Interviewer: Which surface of the target does the binder cover?

Designer: A mixed patch: greasy side chains, a few polar ones, and strand backbone open to hydrogen bonds. The target is a Nudix hydrolase domain-containing protein from Herpetosiphon, and the binder is a nanobody. Structures and rankings alike are computed: each effect comes from comparing how a prediction model rates the interfaces, and nothing is measured.

Interviewer: Here are both chains, numbered sequentially from their first residue.

Target: MQQIPRHIVTVAGGVFNQAGEILLLQSPRGGWEFPGGQVEVGESLPKALAREIFEETGVYATIERLVGVSSNLALGSVNLDFRCLYQAGQLTTSAESLAVEWIEPSQAFNVVQRPAIRARLQTMLNPCPSVSYRAYSVASRELGAAYELHTEHNF

Starting nanobody: QVQLQESGGGLVQAGGSLRLSCAVSGSSFSKYLVGWYRQAPGKQREFVASIVGNGTTGYRDSVKGRFTISRDNAKNTVYLQMNSLKPEDTAVYYCNAKLPDEIYLSDAPSYWGQGTQVTVSS

Computed backbone of the complex, before any changes:
Amino acid sequence: MQQIPRHIVTVAGGVFNQAGEILLLQSPRGGWEFPGGQVEVGESLPKALAREIFEETGVYATIERLVGVSSNLALGSVNLDFRCLYQAGQLTTSAESLAVEWIEPSQAFNVVQRPAIRARLQTMLNPCPSVSYRAYSVASRELGAAYELHTEHNF
Amino acid sequence: QVQLQESGGGLVQAGGSLRLSCAVSGSSFSKYLVGWYRQAPGKQREFVASIVGNGTTGYRDSVKGRFTISRDNAKNTVYLQMNSLKPEDTAVYYCNAKLPDEIYLSDAPSYWGQGTQVTVSS
């Protein structure tokens, strides 16, 4: 019996504070990235994003807008990137994060190394009026994993 | 359906203190995002403080260290303790609540109280 095709849906947030800094966290193996994670069955995208941001950083943030959608063809995932505004909370590390910091936008590219994350950071910092889309292949979230861009389009 | 009632405003000298209360109707109060906003004459409404259902708080930079937001879920009430008041804190203070299914979006609909006047004399 053939299984129904399944995709992993993920959400991530570029969270900005009143000073215009962006919230980043350092993962154990993947370097600096946005807070975010998988959407659970029965969970709305906004709820999943708020949960993941709070669990990973101690921050409560609200969504301004959707800025990007990505397909990672190697992992079978669809990711949605949102710009968000800080509302409350104190920065807290978790078991999954080595550091959590507010980073000046001008310095964010100094710390973010993974090509897929750098591409999405560009969109977070300089969003177009429409939603940016990328299809790419990255087989793991570790630093140094090969990255192949297949399609890039603004809707 | 959801009603908010502010109280505790008044006239106070600079350096003084006031405690505002916001009584909120609703069976799911413990899950609401509740905030205080203020508006001085001729100015736009501005954020003052917020508290999430899990007790996490946020503050406007100019009030950090002087104002404290808290909630009492048994009384369905949110408080704003305002210390070291300055003339620039003079405004009508409004309580705002977002329902559990609306707490995630920056521009989602919310409920407002009628406001309470705070006046700080120099």
């Amino acid at each position: 019996m053939q299984q129904i095709p399944r995709h992993i849906v993920t959400v991530a947030g570029g969270v900005f504070n009143q000073a215009g800094e962006i919230l980043l966290l350092q993962s154990p193996r993947g370097g600096w990235e946005f807070p975010g994670g998988q959407v659970e069955v029965g969970e709305s995208l906004p709820k999943a994003l708020a949960r993941e941001i709070f669990e990973e950083t101690g921050v409560y943030a609200t969504i301004e807008r959707l800025v990007g959608v990505s397909s990672n063809l190697a992992l079978g995932s669809v990711n949605l990137d949102f710009r968000c505004l800080y509302q409350a909370g104190q920065l807290t590390t978790s078991a999954e994060s080595l550091a959590v910091e507010w980073i000046e936008p001008s310095q964010a590219f100094n710390v973010v190394q993974r090509p897929a994350i750098r591409a999405r950071l560009q969109t977070m910092l300089n969003p177009c009026p429409s939603v940016s889309y990328r299809a790419y292949s990255v087989a793991s979230r570790e630093l140094g994993a090969a990255y192949e861009l297949h399609t890039e389009h603004n809707f | 359906q959801v009603q908010l009632q502010e109280s505790g405003g008044g006239l106070v000298q600079a350096g003084g203190s006031l405690r505002l209360s916001c009584a909120v109707s609703g069976s799911s109060f413990s899950k609401y995002l509740v905030g205080w906003y203020r508006q001085a004459p001729g100015k736009q409404r501005e954020f003052v403080a917020s508290i999430v259902g899990n007790g996490t708080t946020g503050y406007r930079d100019s009030v950090k260290g002087r104002f404290t937001i808290s909630r009492d879920n048994a009384k369905n009430t949110v408080y704003l303790q305002m210390n070291s008041l300055k003339p620039e804190d003079t405004a009508v203070y409004y309580c705002n609540a977002k329902l559990p299914d609306e707490i995630y979006l920056s521009d989602a609909p919310s409920y407002w109280g009628q406001g309470t006047q705070v006046t700080v004399s120099s």

Interviewer: What holds the start in place?

Designer: In the second CDR loop, the binder's S50 hydrogen-bonds to the target's Q87 backbone, V52 packs on Y60, T56 packs on A88, and T57 pairs backbone to backbone with G89. In the third, Y104 packs on P46, K47 and A50 and pairs with I63's backbone, L105 covers P46 and I63, and S106 hydrogen-bonds to T62 and I63.

Interviewer: The first candidate combines T56V, I103N, Y104K and L105Q. Three of those residues you have just placed; what about I103?

Designer: It only grazes the target's T62. The candidate ranks lower than the start, which stays the baseline. The model cannot place it with confidence, so there are no new contacts to read. Swapping greasy or aromatic side chains for polar ones over P46 and I63 probably hurts, though four substitutions share the blame.

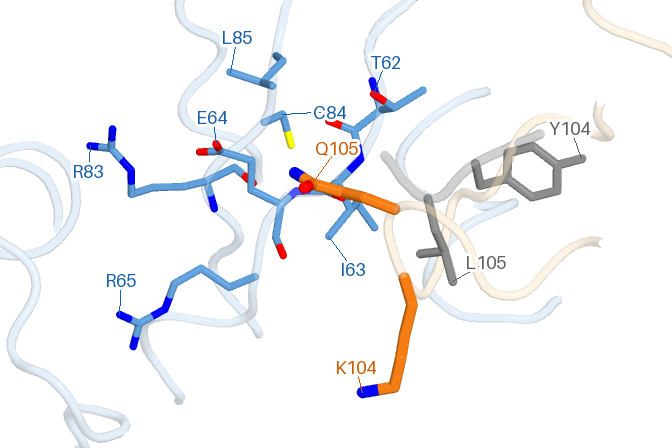
Y104K and L105Q near the target's T62, I63 and E64, with the old side chains gray, the new ones orange, the target blue, and the candidate laid onto the earlier pose. The close-ups each come from a single predicted structure, whose polar contacts are dashed; the description keeps to bonds found in a majority of the models.

Interviewer: Next, T56I, T57D, P100Y and S106P together. P100 has no steady contact in the start. How does the set fare?

Designer: It ranks far higher and becomes the baseline. I56 now packs on the target's Y60 as well as A88, Y100 packs on Y60, and D57 keeps the backbone pairing with G89. There are costs: P106 loses the serine's hydrogen bonds, Y104 its pairing with I63. More greasy and aromatic surface around Y60 is a likely reason, but the set cannot be split.

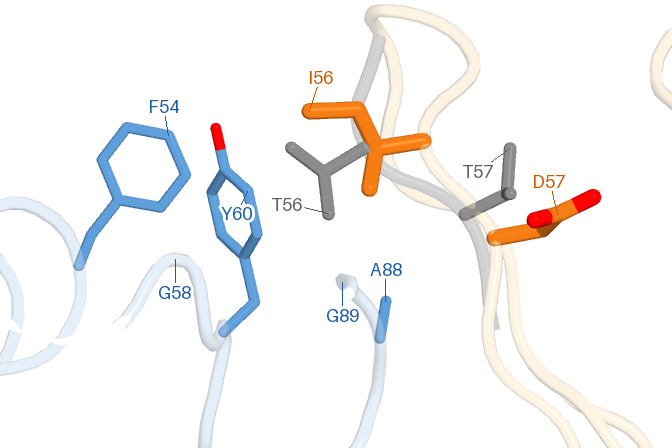
T56I and T57D near the target's Y60, A88 and G89.

Interviewer: Now S50Y with V52I, replacing the residues on Q87's backbone and on Y60.

Designer: This pair ranks far lower, and the baseline stands. No trustworthy pose emerges. Both new side chains are larger, so crowding is a fair guess, but the two effects are not separated.

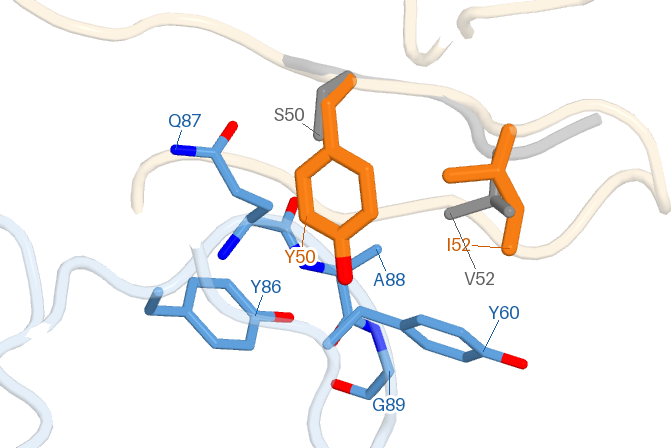
S50Y and V52I near the target's Y60, Q87 and A88, with the candidate laid onto the earlier pose.

Interviewer: N54D is a single substitution. What does N54 do in the baseline?

Designer: It hydrogen-bonds to the target's Y60. With aspartate there, the candidate ranks far lower and is dropped. The size barely changes but a negative charge appears, which may be what this spot tolerates poorly. The predicted pose is too uncertain to show more.

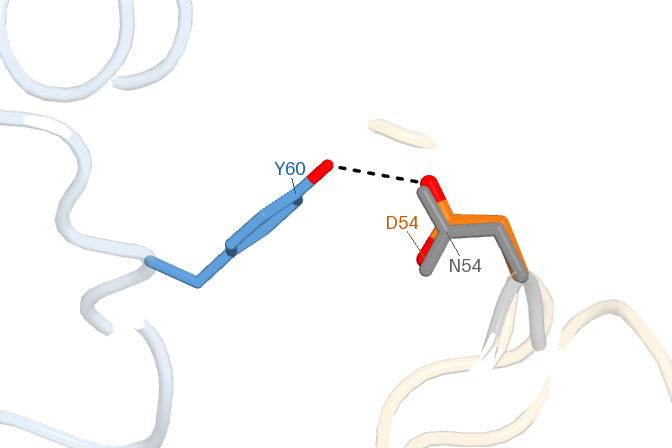
N54D beside the target's Y60.

Interviewer: L33M and S50Y come together. L33 sits in the first CDR loop; what does it touch?

Designer: It packs on the target's Q87, whose backbone S50 also bonds. The candidate ranks far lower, again without a dependable pose, and the baseline is unchanged. Tyrosine's bulk at 50 is a plausible problem, though L33M may contribute.

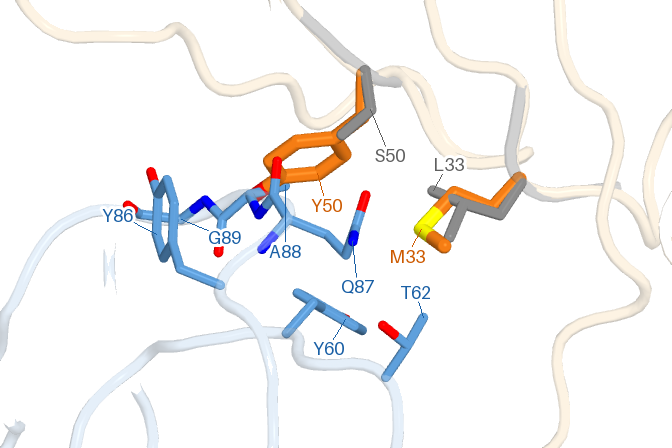
L33M and S50Y near the target's Q87, A88 and Y60, with the candidate laid onto the earlier pose.

Interviewer: A108G lies in the third loop. Does A108 reach the target?

Designer: Not steadily, and neither does G108. Even so, the candidate ranks higher and is the new baseline. The binder's Y100 now packs on the target's A61 too. Glycine is more flexible, which might let the loop settle differently, but that is only an inference.

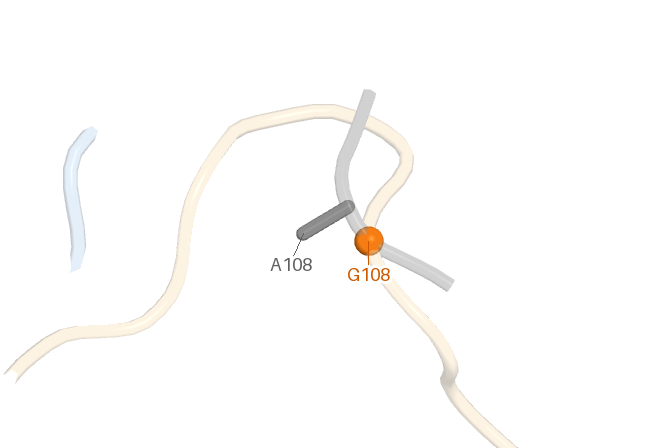
A108G in the third loop, with no target residue close enough to be drawn.

Interviewer: With G108 carried forward, L105M replaces the leucine that packs on the target's P46.

Designer: That one ranks lower, so leucine stays. M105 has no steady contact with the target, although Y104 gains packing on I63. Methionine is greasy too, but longer and more flexible, so it may cover P46 less firmly.

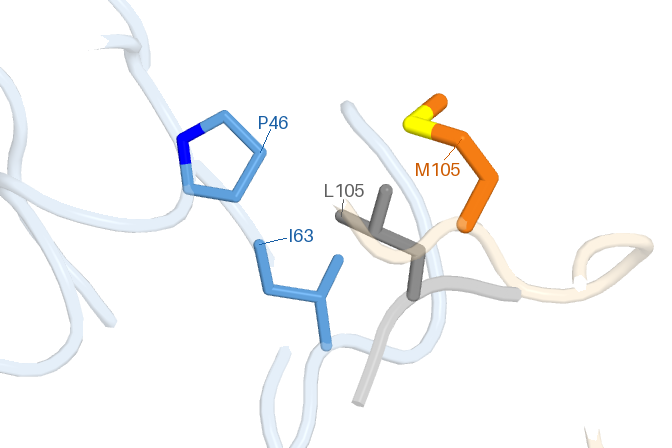
L105M near the target's P46 and I63.

Interviewer: Then four at once: D57V, E102W, I103M and P106N. What do the old residues hold?

Designer: D57 pairs with G89's backbone, E102 packs on K47, I103 on P46, A50 and I63, and P106 on I63 and E64. The candidate ranks far lower and is not kept. V57 retains its backbone bond, and N106 gains hydrogen bonds to T62 and I63. But W102 loses K47, M103 merely grazes T62, and Y100 lets go of A61. Lost greasy cover around P46 and A50 probably outweighs the new polar contacts.

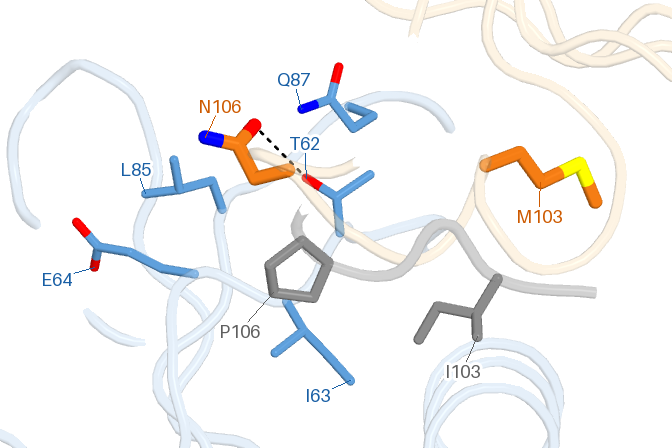
I103M and P106N near the target's T62, I63 and E64, with the old binder laid onto the new pose.

Interviewer: D101E and S110Q both change residues without steady target contact. Does the ranking move?

Designer: It does: the pair ranks higher and becomes the baseline. Neither new side chain touches the target steadily, so the contacts do not explain the gain, and nothing shows which substitution matters.

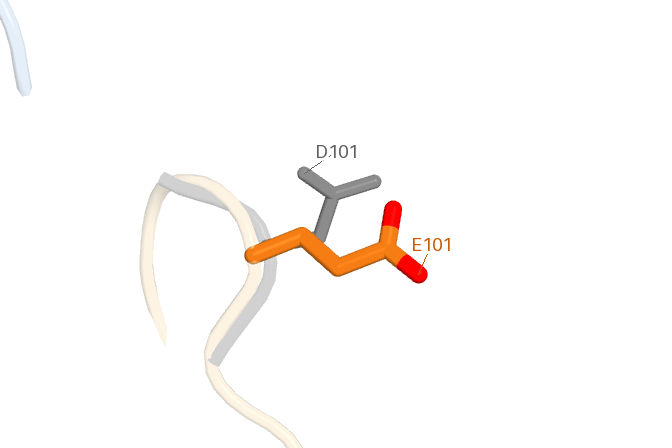
D101E in the third loop, with no target residue close enough to be drawn.

Interviewer: S50V and L105Y come next, at the serine bonded to Q87's backbone and the leucine on P46.

Designer: The baseline survives this one, as the candidate ranks far lower and its pose is unreliable. Valine cannot make serine's side-chain hydrogen bond, a likely part of the loss, but L105Y clouds the verdict.

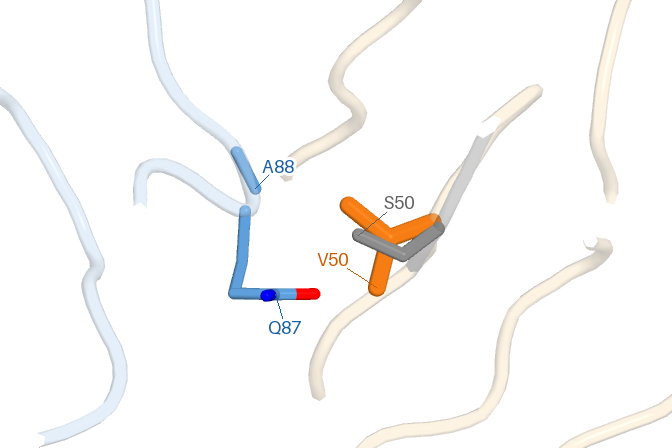
S50V near the target's Q87 and A88, with the candidate laid onto the earlier pose.

Interviewer: What about N54Y, G58F, Y100M and I103Y?

Designer: In the baseline, N54 bonds to Y60 and G58 skims Y86 through G89. Y100 packs on Y60, A61 and T62 and bonds to A61's backbone, while I103 packs on P46, A50, A61 and I63. All four changed, the candidate ranks far lower and is set aside, with no pose worth reading. Methionine at 100 gives up both the aromatic ring and the hydroxyl, one possible cause among four.

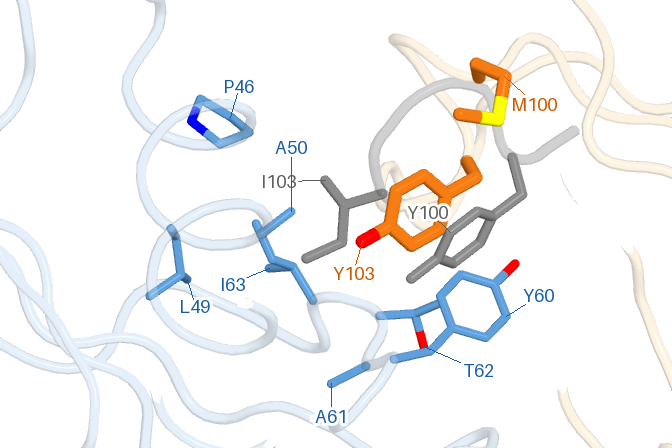
Y100M and I103Y near the target's P46, Y60, A61 and I63.

Interviewer: And V52I, K98D, L105S and P106E? K98 is new to us.

Designer: K98 only brushes the target's T62; V52 packs on Y60, L105 on P46, and P106 on I63 and E64. This set ranks far lower, leaving the baseline alone, and the model settles on no clear arrangement. Serine offers P46 little greasy surface, and that may be part of it.

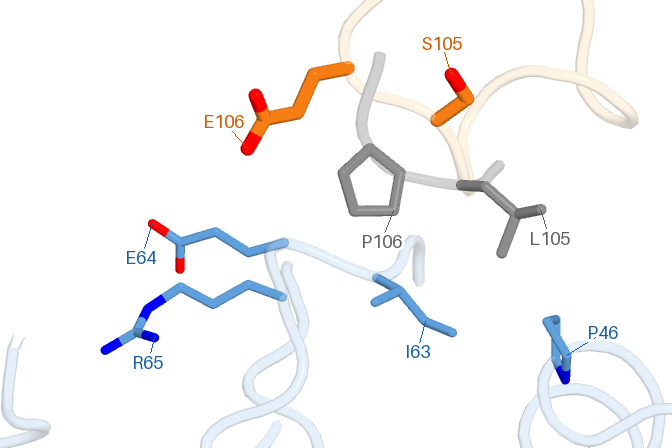
L105S and P106E near the target's P46, I63 and E64.

Interviewer: P106Y tests that proline alone, where it packs on I63 and E64.

Designer: Alone, it still ranks far lower, and proline stays. Y106 keeps both of those contacts, but elsewhere in the loop Y100 loses A61 and I103 loses P46 and A50. The larger ring may push the loop out of place.

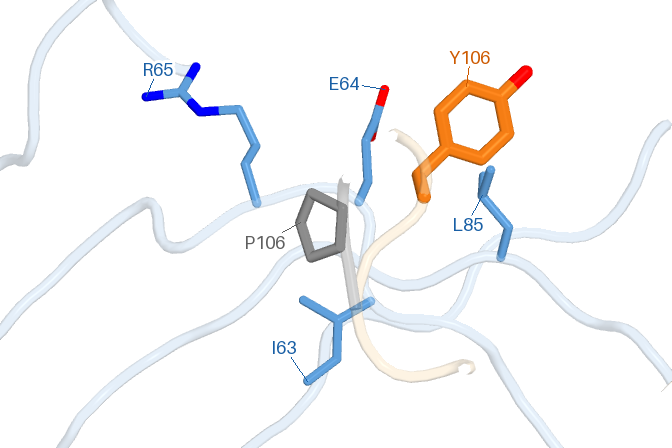
P106Y near the target's I63, E64 and R65.

Interviewer: Now V52A, D57E, E102Q and P106R, at positions on Y60, G89's backbone, K47, and I63 with E64.

Designer: The result ranks far lower, and the baseline holds. There is no confident pose to interpret. Alanine offers Y60 less greasy surface than valine, a reasonable suspect, though any of the four could be responsible.

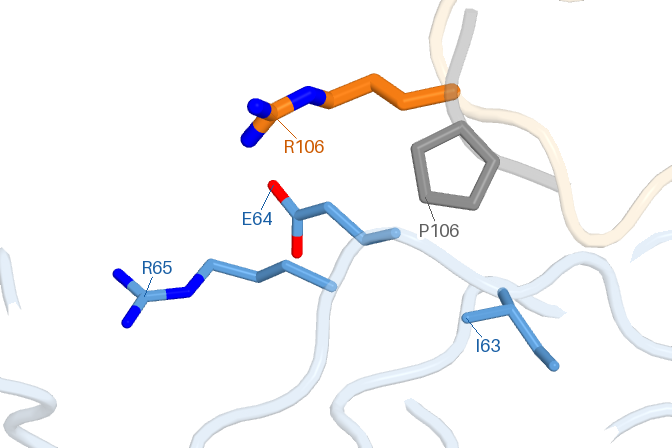
P106R near the target's I63, E64 and R65.

Interviewer: N54Y returns, with E102D, I103E and L105E. What is at stake?

Designer: The hydrogen bond to Y60, the packing on K47, and the greasy cover that I103 and L105 give P46 and its neighbors. The candidate ranks far lower and goes no further, its pose unresolved. Two negative charges replacing greasy side chains are a likely burden, without excluding the other two substitutions.

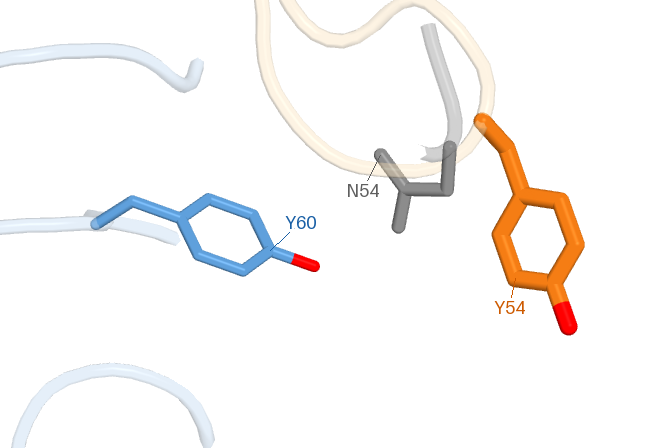
N54Y beside the target's Y60, with the candidate laid onto the earlier pose.

Interviewer: L33S isolates the first-loop leucine on Q87. Where does it land?

Designer: Far lower, so leucine remains. S33 makes no steady contact. Y100 loses A61 and T62, while gaining a hydrogen bond to Y60. Serine is small and polar, so it probably cannot replace the leucine's packing.

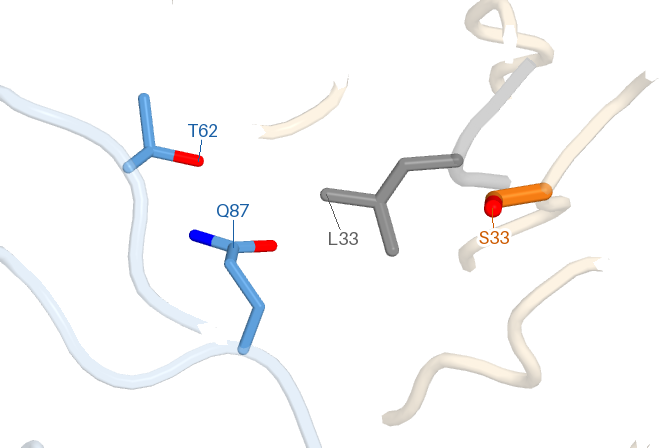
L33S near the target's Q87 and T62.

Interviewer: Y104D replaces a tyrosine that packs on T62 and pairs with I63's backbone.

Designer: It ranks lower, and tyrosine is kept. D104 only skims the target, E102 loses K47, and I103 loses A50 and A61. A small, charged side chain is probably a poor substitute for a broad aromatic one here.

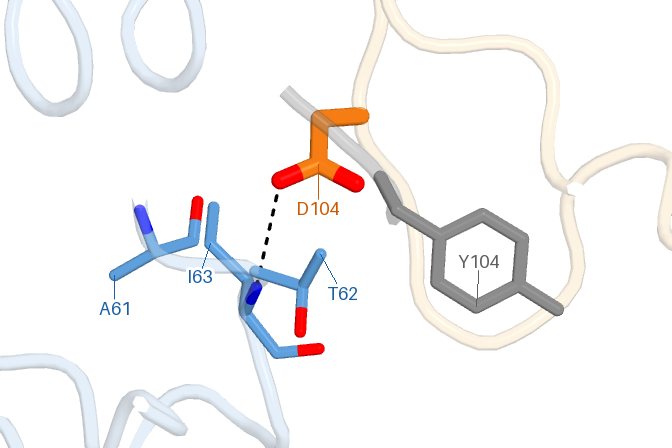
Y104D near the target's A61, T62 and I63.

Interviewer: Which design stands as the best?

Designer: The candidate that added D101E and S110Q, on top of T56I, T57D, P100Y, S106P and A108G. It ranks far higher than the start, and its predicted interface is confident.

Best design: QVQLQESGGGLVQAGGSLRLSCAVSGSSFSKYLVGWYRQAPGKQREFVASIVGNGIDGYRDSVKGRFTISRDNAKNTVYLQMNSLKPEDTAVYYCNAKLYEEIYLPDGPQYWGQGTQVTVSS

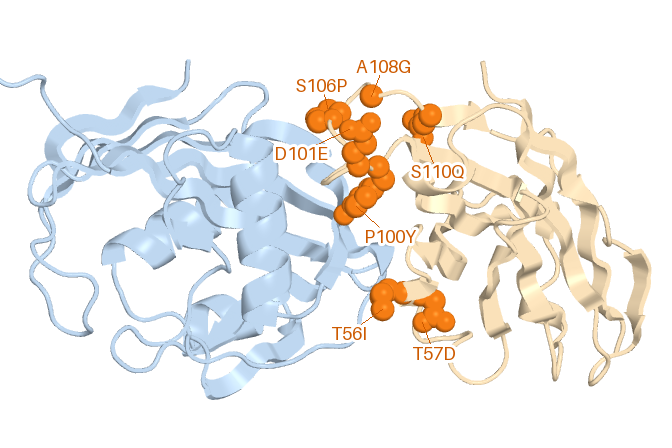
The whole complex, with the target pale blue, the binder pale orange, and the side chains that differ from the start as orange spheres.

Interviewer: So what does this target want from a binder?

Designer: Around Q87, the predictions favor a greasy leucine at 33; serine alone fails there. They also favor small, polar S50, since tyrosine and valine both fail, though always in company. Facing Y60, keep N54, where aspartate alone ranks far lower, and V52, whose replacements were never tested alone. I56 and Y100 add greasy and aromatic contact, but their credit is shared. At 57 the link to G89 runs through backbone, so the side chain's role is unclear.

Interviewer: And the third loop?

Designer: Over P46, A50 and I63, the predictions favor greasy I103 and L105; even L105M alone ranks lower, while the evidence at 103 comes only from sets. Y104 should stay aromatic rather than acidic, and P106 compact, since tyrosine alone fails. E102 sits well by K47, but its replacements always came with others. Avoid charge or lost greasy surface over P46, and added bulk at 106. Residues off the interface can matter too: A108G ranks higher without touching the target. Whether any of this binds in reality remains unknown.